A minibinder against an EthD family reductase

The target is an EthD family reductase from the Rhodococcus erythropolis group.

Target sequence: MIKLVSMWRHNPELGAQMSDEHYFQRHTPMALSLLSEIPGFLKYTQNSVVAHSVHRENSPEPEERDPEFHTMLELYFTDEDAVNQLFSKPEMARLFDDHPNFQDYQADPSMSVYIVRERVALERGIDGSLMIPTSSNSIPGRSEPV

Starting binder sequence: MKDMEEIYKKFQELAQNNSSDEELIDFAIKIYDEGDFDDKKDEKIFKYKLFLLLFLVFIQKRLS

The two are predicted to dock like this:
């Protein structure tokens, strides 16, 4: 299974509330329409940062910080071919054309993307039982750095 | 070429035809240089969008 992970900061000209409002109400429906056309697309999660704490060597207390990103998405795909099918759609350009309406396009970096292979080592089922998923017996493939 | 969808298609065509990373970057620079911008905010946003589309193509190339 392949996961695409991307994160960004709110557009400071709009602020957090208006950036999130645009992302969830205006941008997301466009993304859902596109993703629904990809047979290998499995799941889309949207994550809002609620706290960012760091541990520093030789510091007994965690340091509370302004988060390095405010929002993180995760897209789950069956394989790399499903990711390529998504990226091949011309409508991807429309999605990214919309980014200034909810992302800090002036930040450096303005957005990060990670392509990862997920390995589930242990999982608790709905019945409360713990299990090692069969796919976790495979050694995850390695991707080259982006 | 001002339509971001058309620009993206062209980037993808170039990548499919084995253009080098440098050739793709040169094409993006040419598009940017041909732009006629009335103010610096519009120029900044266009540059951001243009090079973000190129970034997507580079990610796609690395997956292949």
């Amino acid at each position: 299974m392949i996961k695409l992970v991307s994160m960004w900061r709110h557009n400071p000209e709009l602020g957090a509330q208006m950036s999130d409002e645009h992302y969830f109400q205006r941008h997301t429906p466009m993304a859902l329409s596109l993703l629904s056309e990809i047979p290998g697309f499995l799941k889309y999660t949207q994550n809002s940062v609620v706290a960012h704490s760091v541990h520093r060597e030789n510091s007994p207390e965690p340091e509370e910080r302004d988060p390095e990103f405010h929002t993180m998405l995760e897209l789950y795909f069956t394989d790399e071919d499903a990711v390529n099918q998504l990226f091949s759609k011309p409508e991807m350009a429309r999605l990214f054309d919309d980014h200034p309406n909810f992302q800090d396009y002036q930040a450096d970096p303005s957005m990060s993307v990670y392509i990862v292979r997920e390995r589930v080592a242990l999982e608790r089922g709905i019945d409360g039982s713990l299990m090692i998923p069969t796919s976790s017996n495979s050694i995850p493939g390695r991707s080259e750095p982006v | 070429m001002k339509d971001m969808e058309e620009i993206y298609k062209k980037f993808q065509e170039l990548a499919q035809n084995n253009s080098s990373d440098e050739e793709l970057i040169d094409f993006a620079i040419k598009i940017y240089d041909e732009g006629d911008f009335d103010d610096k905010k519009d120029e900044k946003i266009f540059k951001y969008k243009l090079f973000l589309l190129l970034f997507l193509v580079f990610i796609q190339k690395r997956l292949s």

Every structure and outcome here is a computed prediction, with nothing measured in a laboratory.

Round 1 makes the change M4H in the binder's first helix, where Met4 only grazes the target's Ala93 and Asp97. The variant ranks far worse, and the starting design remains the incumbent, the best so far and the basis for the next change. No reliable binding arrangement emerges, a loss that the faint contacts of Met4 do not explain.

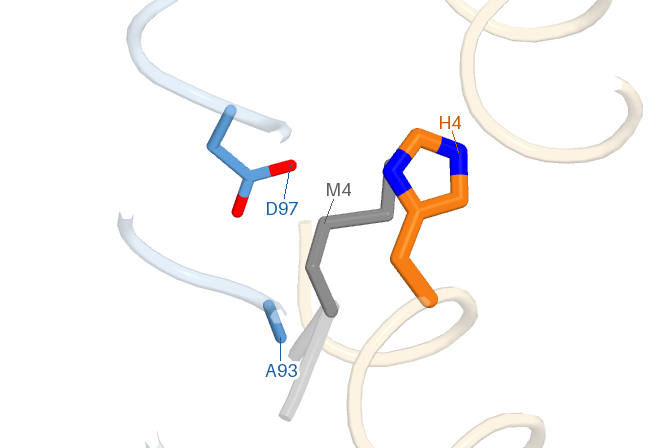
M4H, with the old side chain in gray, the new one in orange and the target's Ala93 and Asp97 in blue. Only one of the repeated predictions is pictured each time, with dashes for its possible hydrogen bonds; the description keeps to bonds found in a majority of the models.

Round 2 tries L56I+L63M in the binder's third helix. Leu56 rests on the target's Phe87 and Phe96, and Leu63 on its Val83 and Ile115. The pair comes out ahead in the prediction and becomes the incumbent. Both new residues keep those partners, and Met63 also reaches Phe87, while the binder's Ile59 loses touch with it. A better fit to this nonpolar patch is plausible, though neither change can be credited alone.

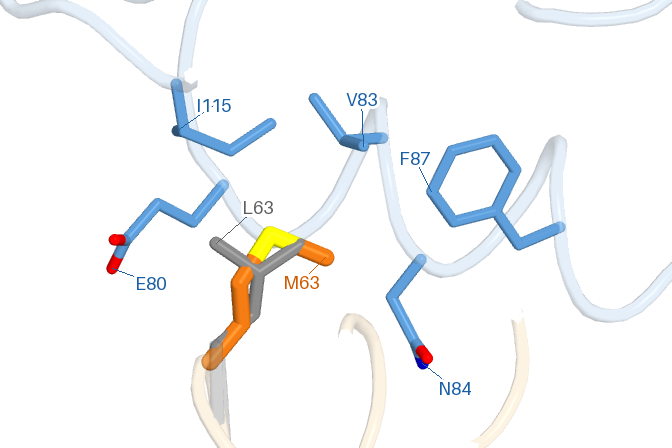
L63M among the target's Glu80, Val83, Phe87 and Ile115.

Round 3 introduces L52Q at a leucine lying against the target's Phe96 and His99. The change is predicted to boost binding and is carried forward. Gln52 still meets Phe96 and adds hydrogen bonds to the target's His99 and Gln103, while the binder's Lys41 and Lys44 settle against target Tyr105. The site seems to straddle nonpolar and polar surface, and glutamine can serve both with its methylene groups and amide tip.

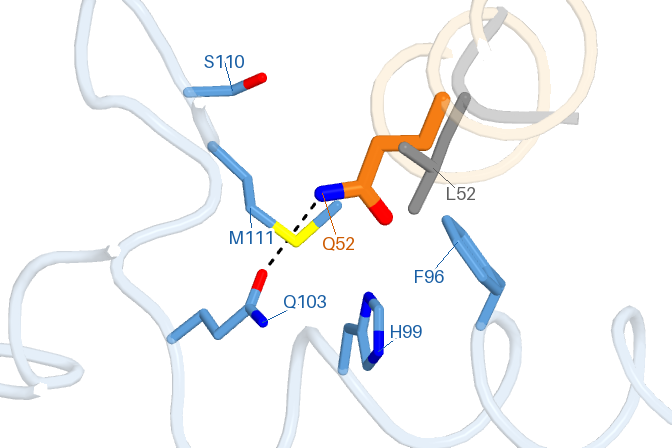
L52Q beside the target's Phe96, His99, Gln103 and Ser110.

Round 4 combines Y8R+M63Q. Tyr8 hydrogen-bonds to the backbone of target Phe87 and lies against that residue, Met92 and Ala93, while Met63 touches the target's Val83, Phe87 and Ile115. The variant scores far below the incumbent and is dropped. It cannot be placed on the target with confidence. Both changes bring more polar groups to largely nonpolar surface, so either could be responsible.

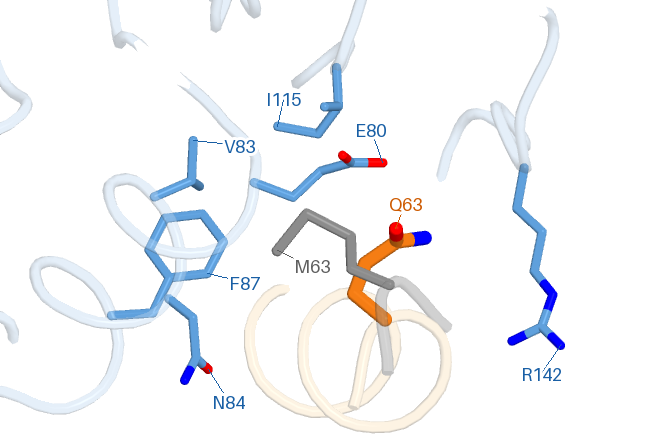
M63Q, laid onto the earlier design's pose, near the target's Val83, Phe87 and Ile115.

In round 5, E5D shortens a glutamate that touches the target's Pro90 and forms a salt bridge with its Arg94. This is computed to be unfavorable, and Glu5 stays. Asp5 only brushes the target, the salt bridge is gone, and the binder's Lys9 leaves Pro90. Since the charge is the same, reach is probably what matters.

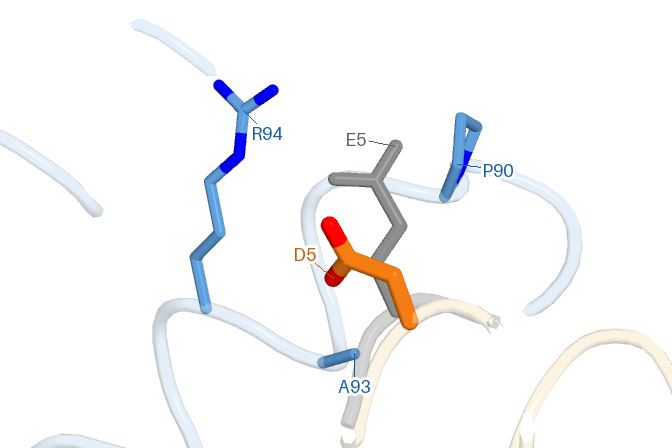
E5D with the target's Pro90, Ala93 and Arg94.

Round 6 tests K41Y+Y48D. Lys41 forms a salt bridge with the target's Glu13 and touches its Tyr105. Tyr48 hydrogen-bonds to target Gln103 and also lies along Asp104, Tyr105 and Ser110 in the same loop. The pair comes out far behind in the prediction and is discarded. Tyr41 finds no lasting partner, while Asp48 touches Tyr105 and hydrogen-bonds to Ser110. The lost salt bridge, the reduced coverage of the loop or both may account for the drop.

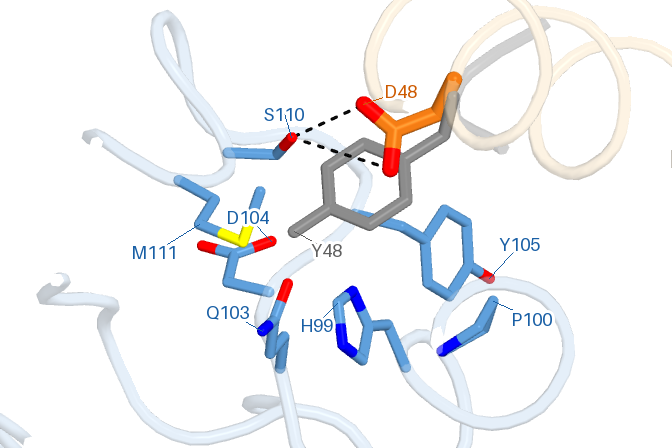
Y48D among the target's Gln103, Asp104, Tyr105 and Ser110.

Round 7 makes Y8I alone, replacing the tyrosine that bonds to the backbone of target Phe87 and covers Met92 and Ala93. The design ranks far worse, so Tyr8 is retained. No dependable complex is predicted. Isoleucine is hydrophobic but has neither ring nor hydroxyl, which suggests that nonpolar character alone is not enough here.

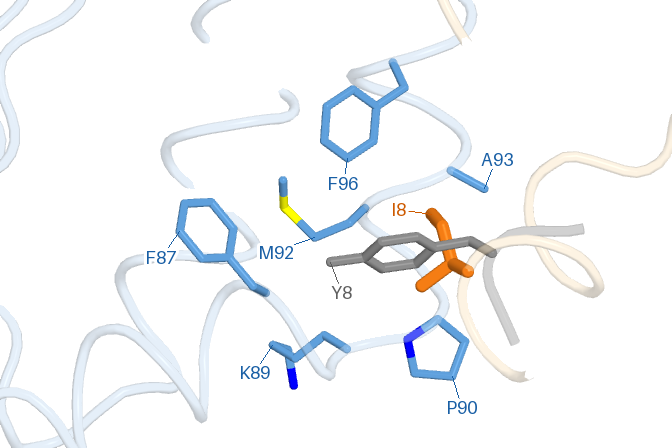
Y8I beside the target's Phe87, Met92 and Ala93.

Round 8 brings I59V to a residue seated on the target's Phe87, Val113 and Ile115. The prediction is essentially level, and the incumbent stands. Val59 keeps Phe87 and Ile115 but gives up Val113, while the binder's Phe55 picks up target Met111. These small shifts in packing may offset each other.

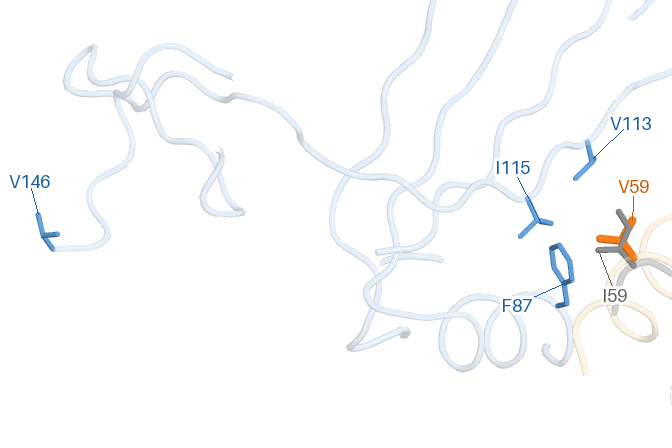
I59V with the target's Phe87, Val113 and Ile115.

In round 9, Q12Y replaces a glutamine that hydrogen-bonds to the backbone of target Phe87. It is predicted to diminish binding greatly and is not kept. Tyr12 leans on the target's Phe87 and Ser88 without that bond. Among other shifts, the binder's Tyr8 parts from target Ala93, and its Gln60 loses a hydrogen bond to target Asn84. The bulky ring appears to sacrifice a polar contact and unsettle its neighbors.

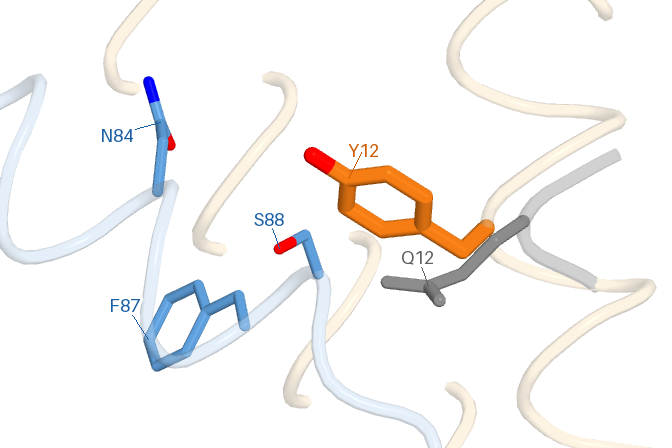
Q12Y near the target's Asn84, Phe87 and Ser88.

Round 10 tries K9M, where Lys9 rests against target Pro90. The variant ranks about the same, leaving the incumbent in place. Met9 makes the same contact, so the aliphatic stretch of the side chain probably matters more than its charge.

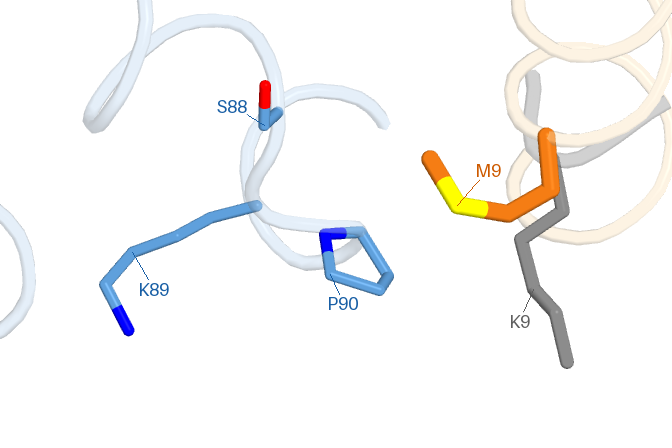
K9M beside the target's Ser88, Lys89 and Pro90.

Round 11 applies Y48M to the tyrosine that bonds to target Gln103 and lies along Asp104, Tyr105 and Ser110. It scores above the incumbent and takes its place. Met48 gives up the hydrogen bond and Asp104, keeps touching the other partners, and adds the target's His99 and Pro100. The binder's Gln52 also gains a hydrogen bond to Ser110. A flexible, uncharged chain may follow this surface better than a rigid ring or the short aspartate tried earlier.

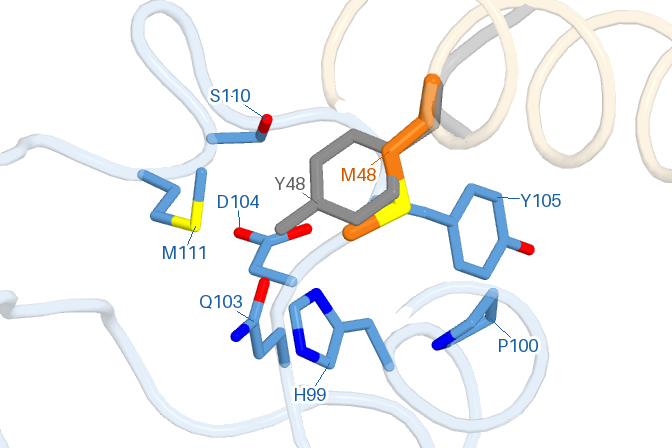
Y48M among the target's His99, Pro100, Gln103, Tyr105 and Ser110.

Round 12 pairs M4R+E5N. Met4 skims the target's Ala93 and Asp97, and Glu5 holds the Pro90 contact and the salt bridge to Arg94. The combination is computed to be strongly unfavorable and is set aside. The binder has no well-defined position on the target. Removing an acid while adding a positive charge near Arg94 could be the cause, but the effects cannot be separated.

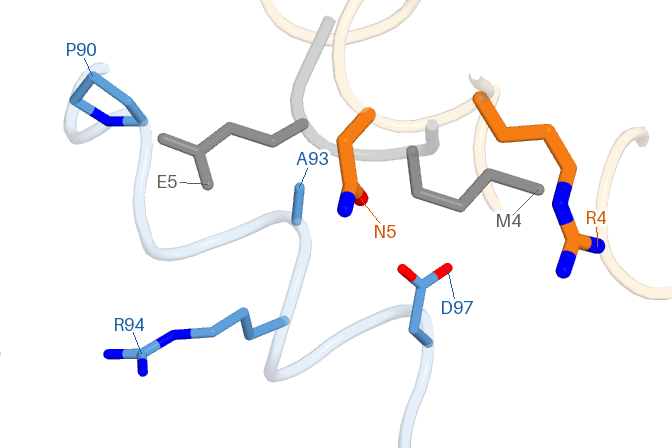
M4R+E5N with the target's Pro90, Ala93, Arg94 and Asp97.

Round 13 makes K9Q+I45L, where Lys9 meets target Pro90 and Ile45 sits on the target's Pro100 and Tyr105. The variant comes out behind in the prediction and is not adopted. Gln9 and Leu45 keep the same partners, so the contacts explain neither the decline nor which change causes it.

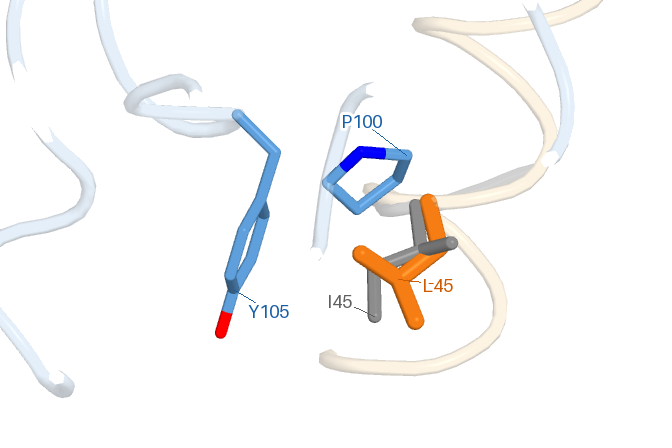
I45L next to the target's Pro100 and Tyr105.

In round 14, K44R alters a lysine that lies along the target's Tyr105 and Gln106 and hydrogen-bonds to the latter. Predicted binding is about unchanged, and Lys44 remains. Arg44 touches both residues and bonds to the Gln106 backbone, while the binder's Met4 comes to rest on target Asp97. Either long, basic side chain seems to suit this loop.

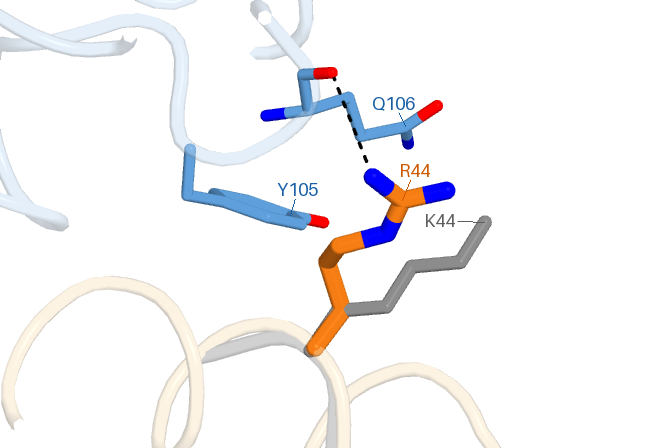
K44R beside the target's Tyr105 and Gln106.

Round 15 joins E5N+I59K. Glu5 touches target Pro90 and pairs with Arg94, and Ile59 covers the target's Phe87, Val113 and Ile115. The design ranks far worse than the incumbent and is dropped. The prediction settles on no convincing complex. Asparagine cannot form the salt bridge, and lysine would put a charge on a hydrophobic patch, so either or both may contribute.

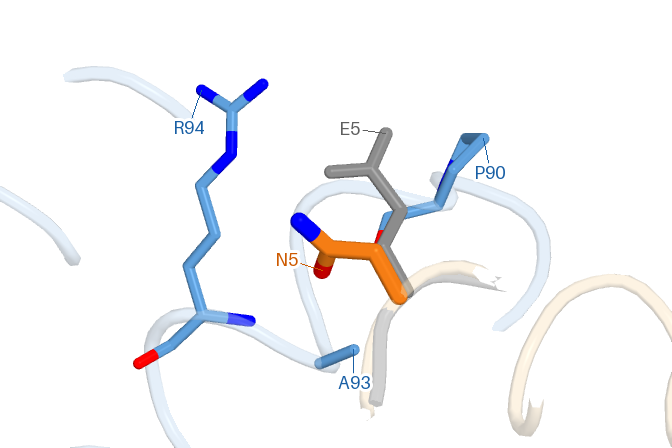
E5N, laid onto the earlier design's pose, near the target's Pro90, Ala93 and Arg94.

Round 16 tests I45Y at the isoleucine resting on the target's Pro100 and Tyr105. It scores far below the incumbent, and Ile45 stays. Tyr45 keeps both partners, but the binder's Lys44 loses its packing and hydrogen bond with target Gln106. The larger ring may crowd that lysine away from the loop.

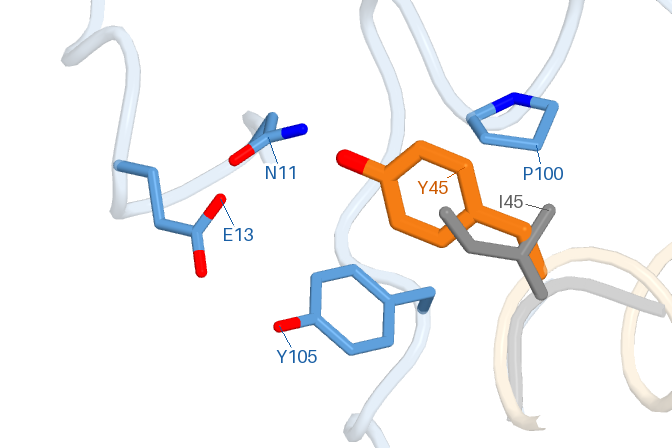
I45Y with the target's Asn11, Glu13, Pro100 and Tyr105.

The best design overall is the incumbent from round 11, which carries Y48M+L52Q+L56I+L63M. It ranks far better than the start, and its interface is predicted with confidence.

Final binder sequence: MKDMEEIYKKFQELAQNNSSDEELIDFAIKIYDEGDFDDKKDEKIFKMKLFQLLFIVFIQKRMS

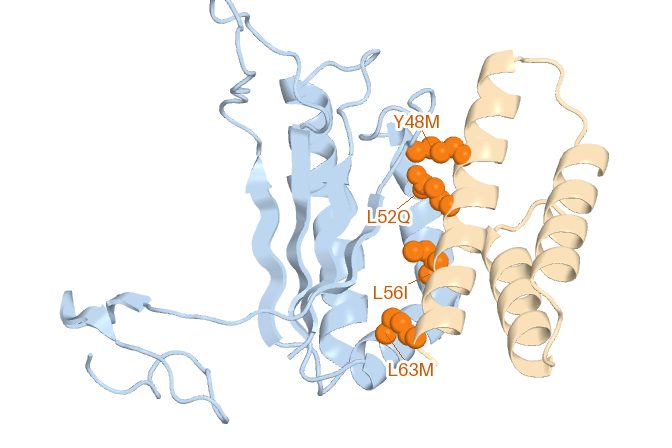
The whole final complex, with the target in pale blue, the binder in pale orange and the side chains that differ from the start as orange spheres.

Against this target, the predictions favor a third helix that lays nonpolar side chains over the target's Val83, Phe87, Phe96, Val113 and Ile115. The binder's Leu53, Phe55, Ile56, Ile59 and Met63 do this, with Ile56 and Met63 supported only as a pair and valine tolerated at 59. Toward the target's more polar His99, Gln103 and Ser110, the preference is for a hydrogen-bonding glutamine at binder position 52 and a flexible methionine at 48. Lysine or arginine serves at 44, and the binder's Lys41 and Lys49 form modelled salt bridges with the target's Glu13 and Asp97.

On the first helix, the predictions favor Tyr8 and Gln12, which bond to the backbone of target Phe87, and an acid at 5 long enough to reach target Arg94. Position 9 accepts methionine as readily as lysine, whereas Met4 seems worth keeping despite its light contact. Single changes argue against histidine at 4, aspartate at 5, isoleucine at 8 and tyrosine at 12 or 45. With less certainty, paired changes warn against charged or polar residues at 59 and 63, aspartate at 48 and giving up the salt bridge at 41.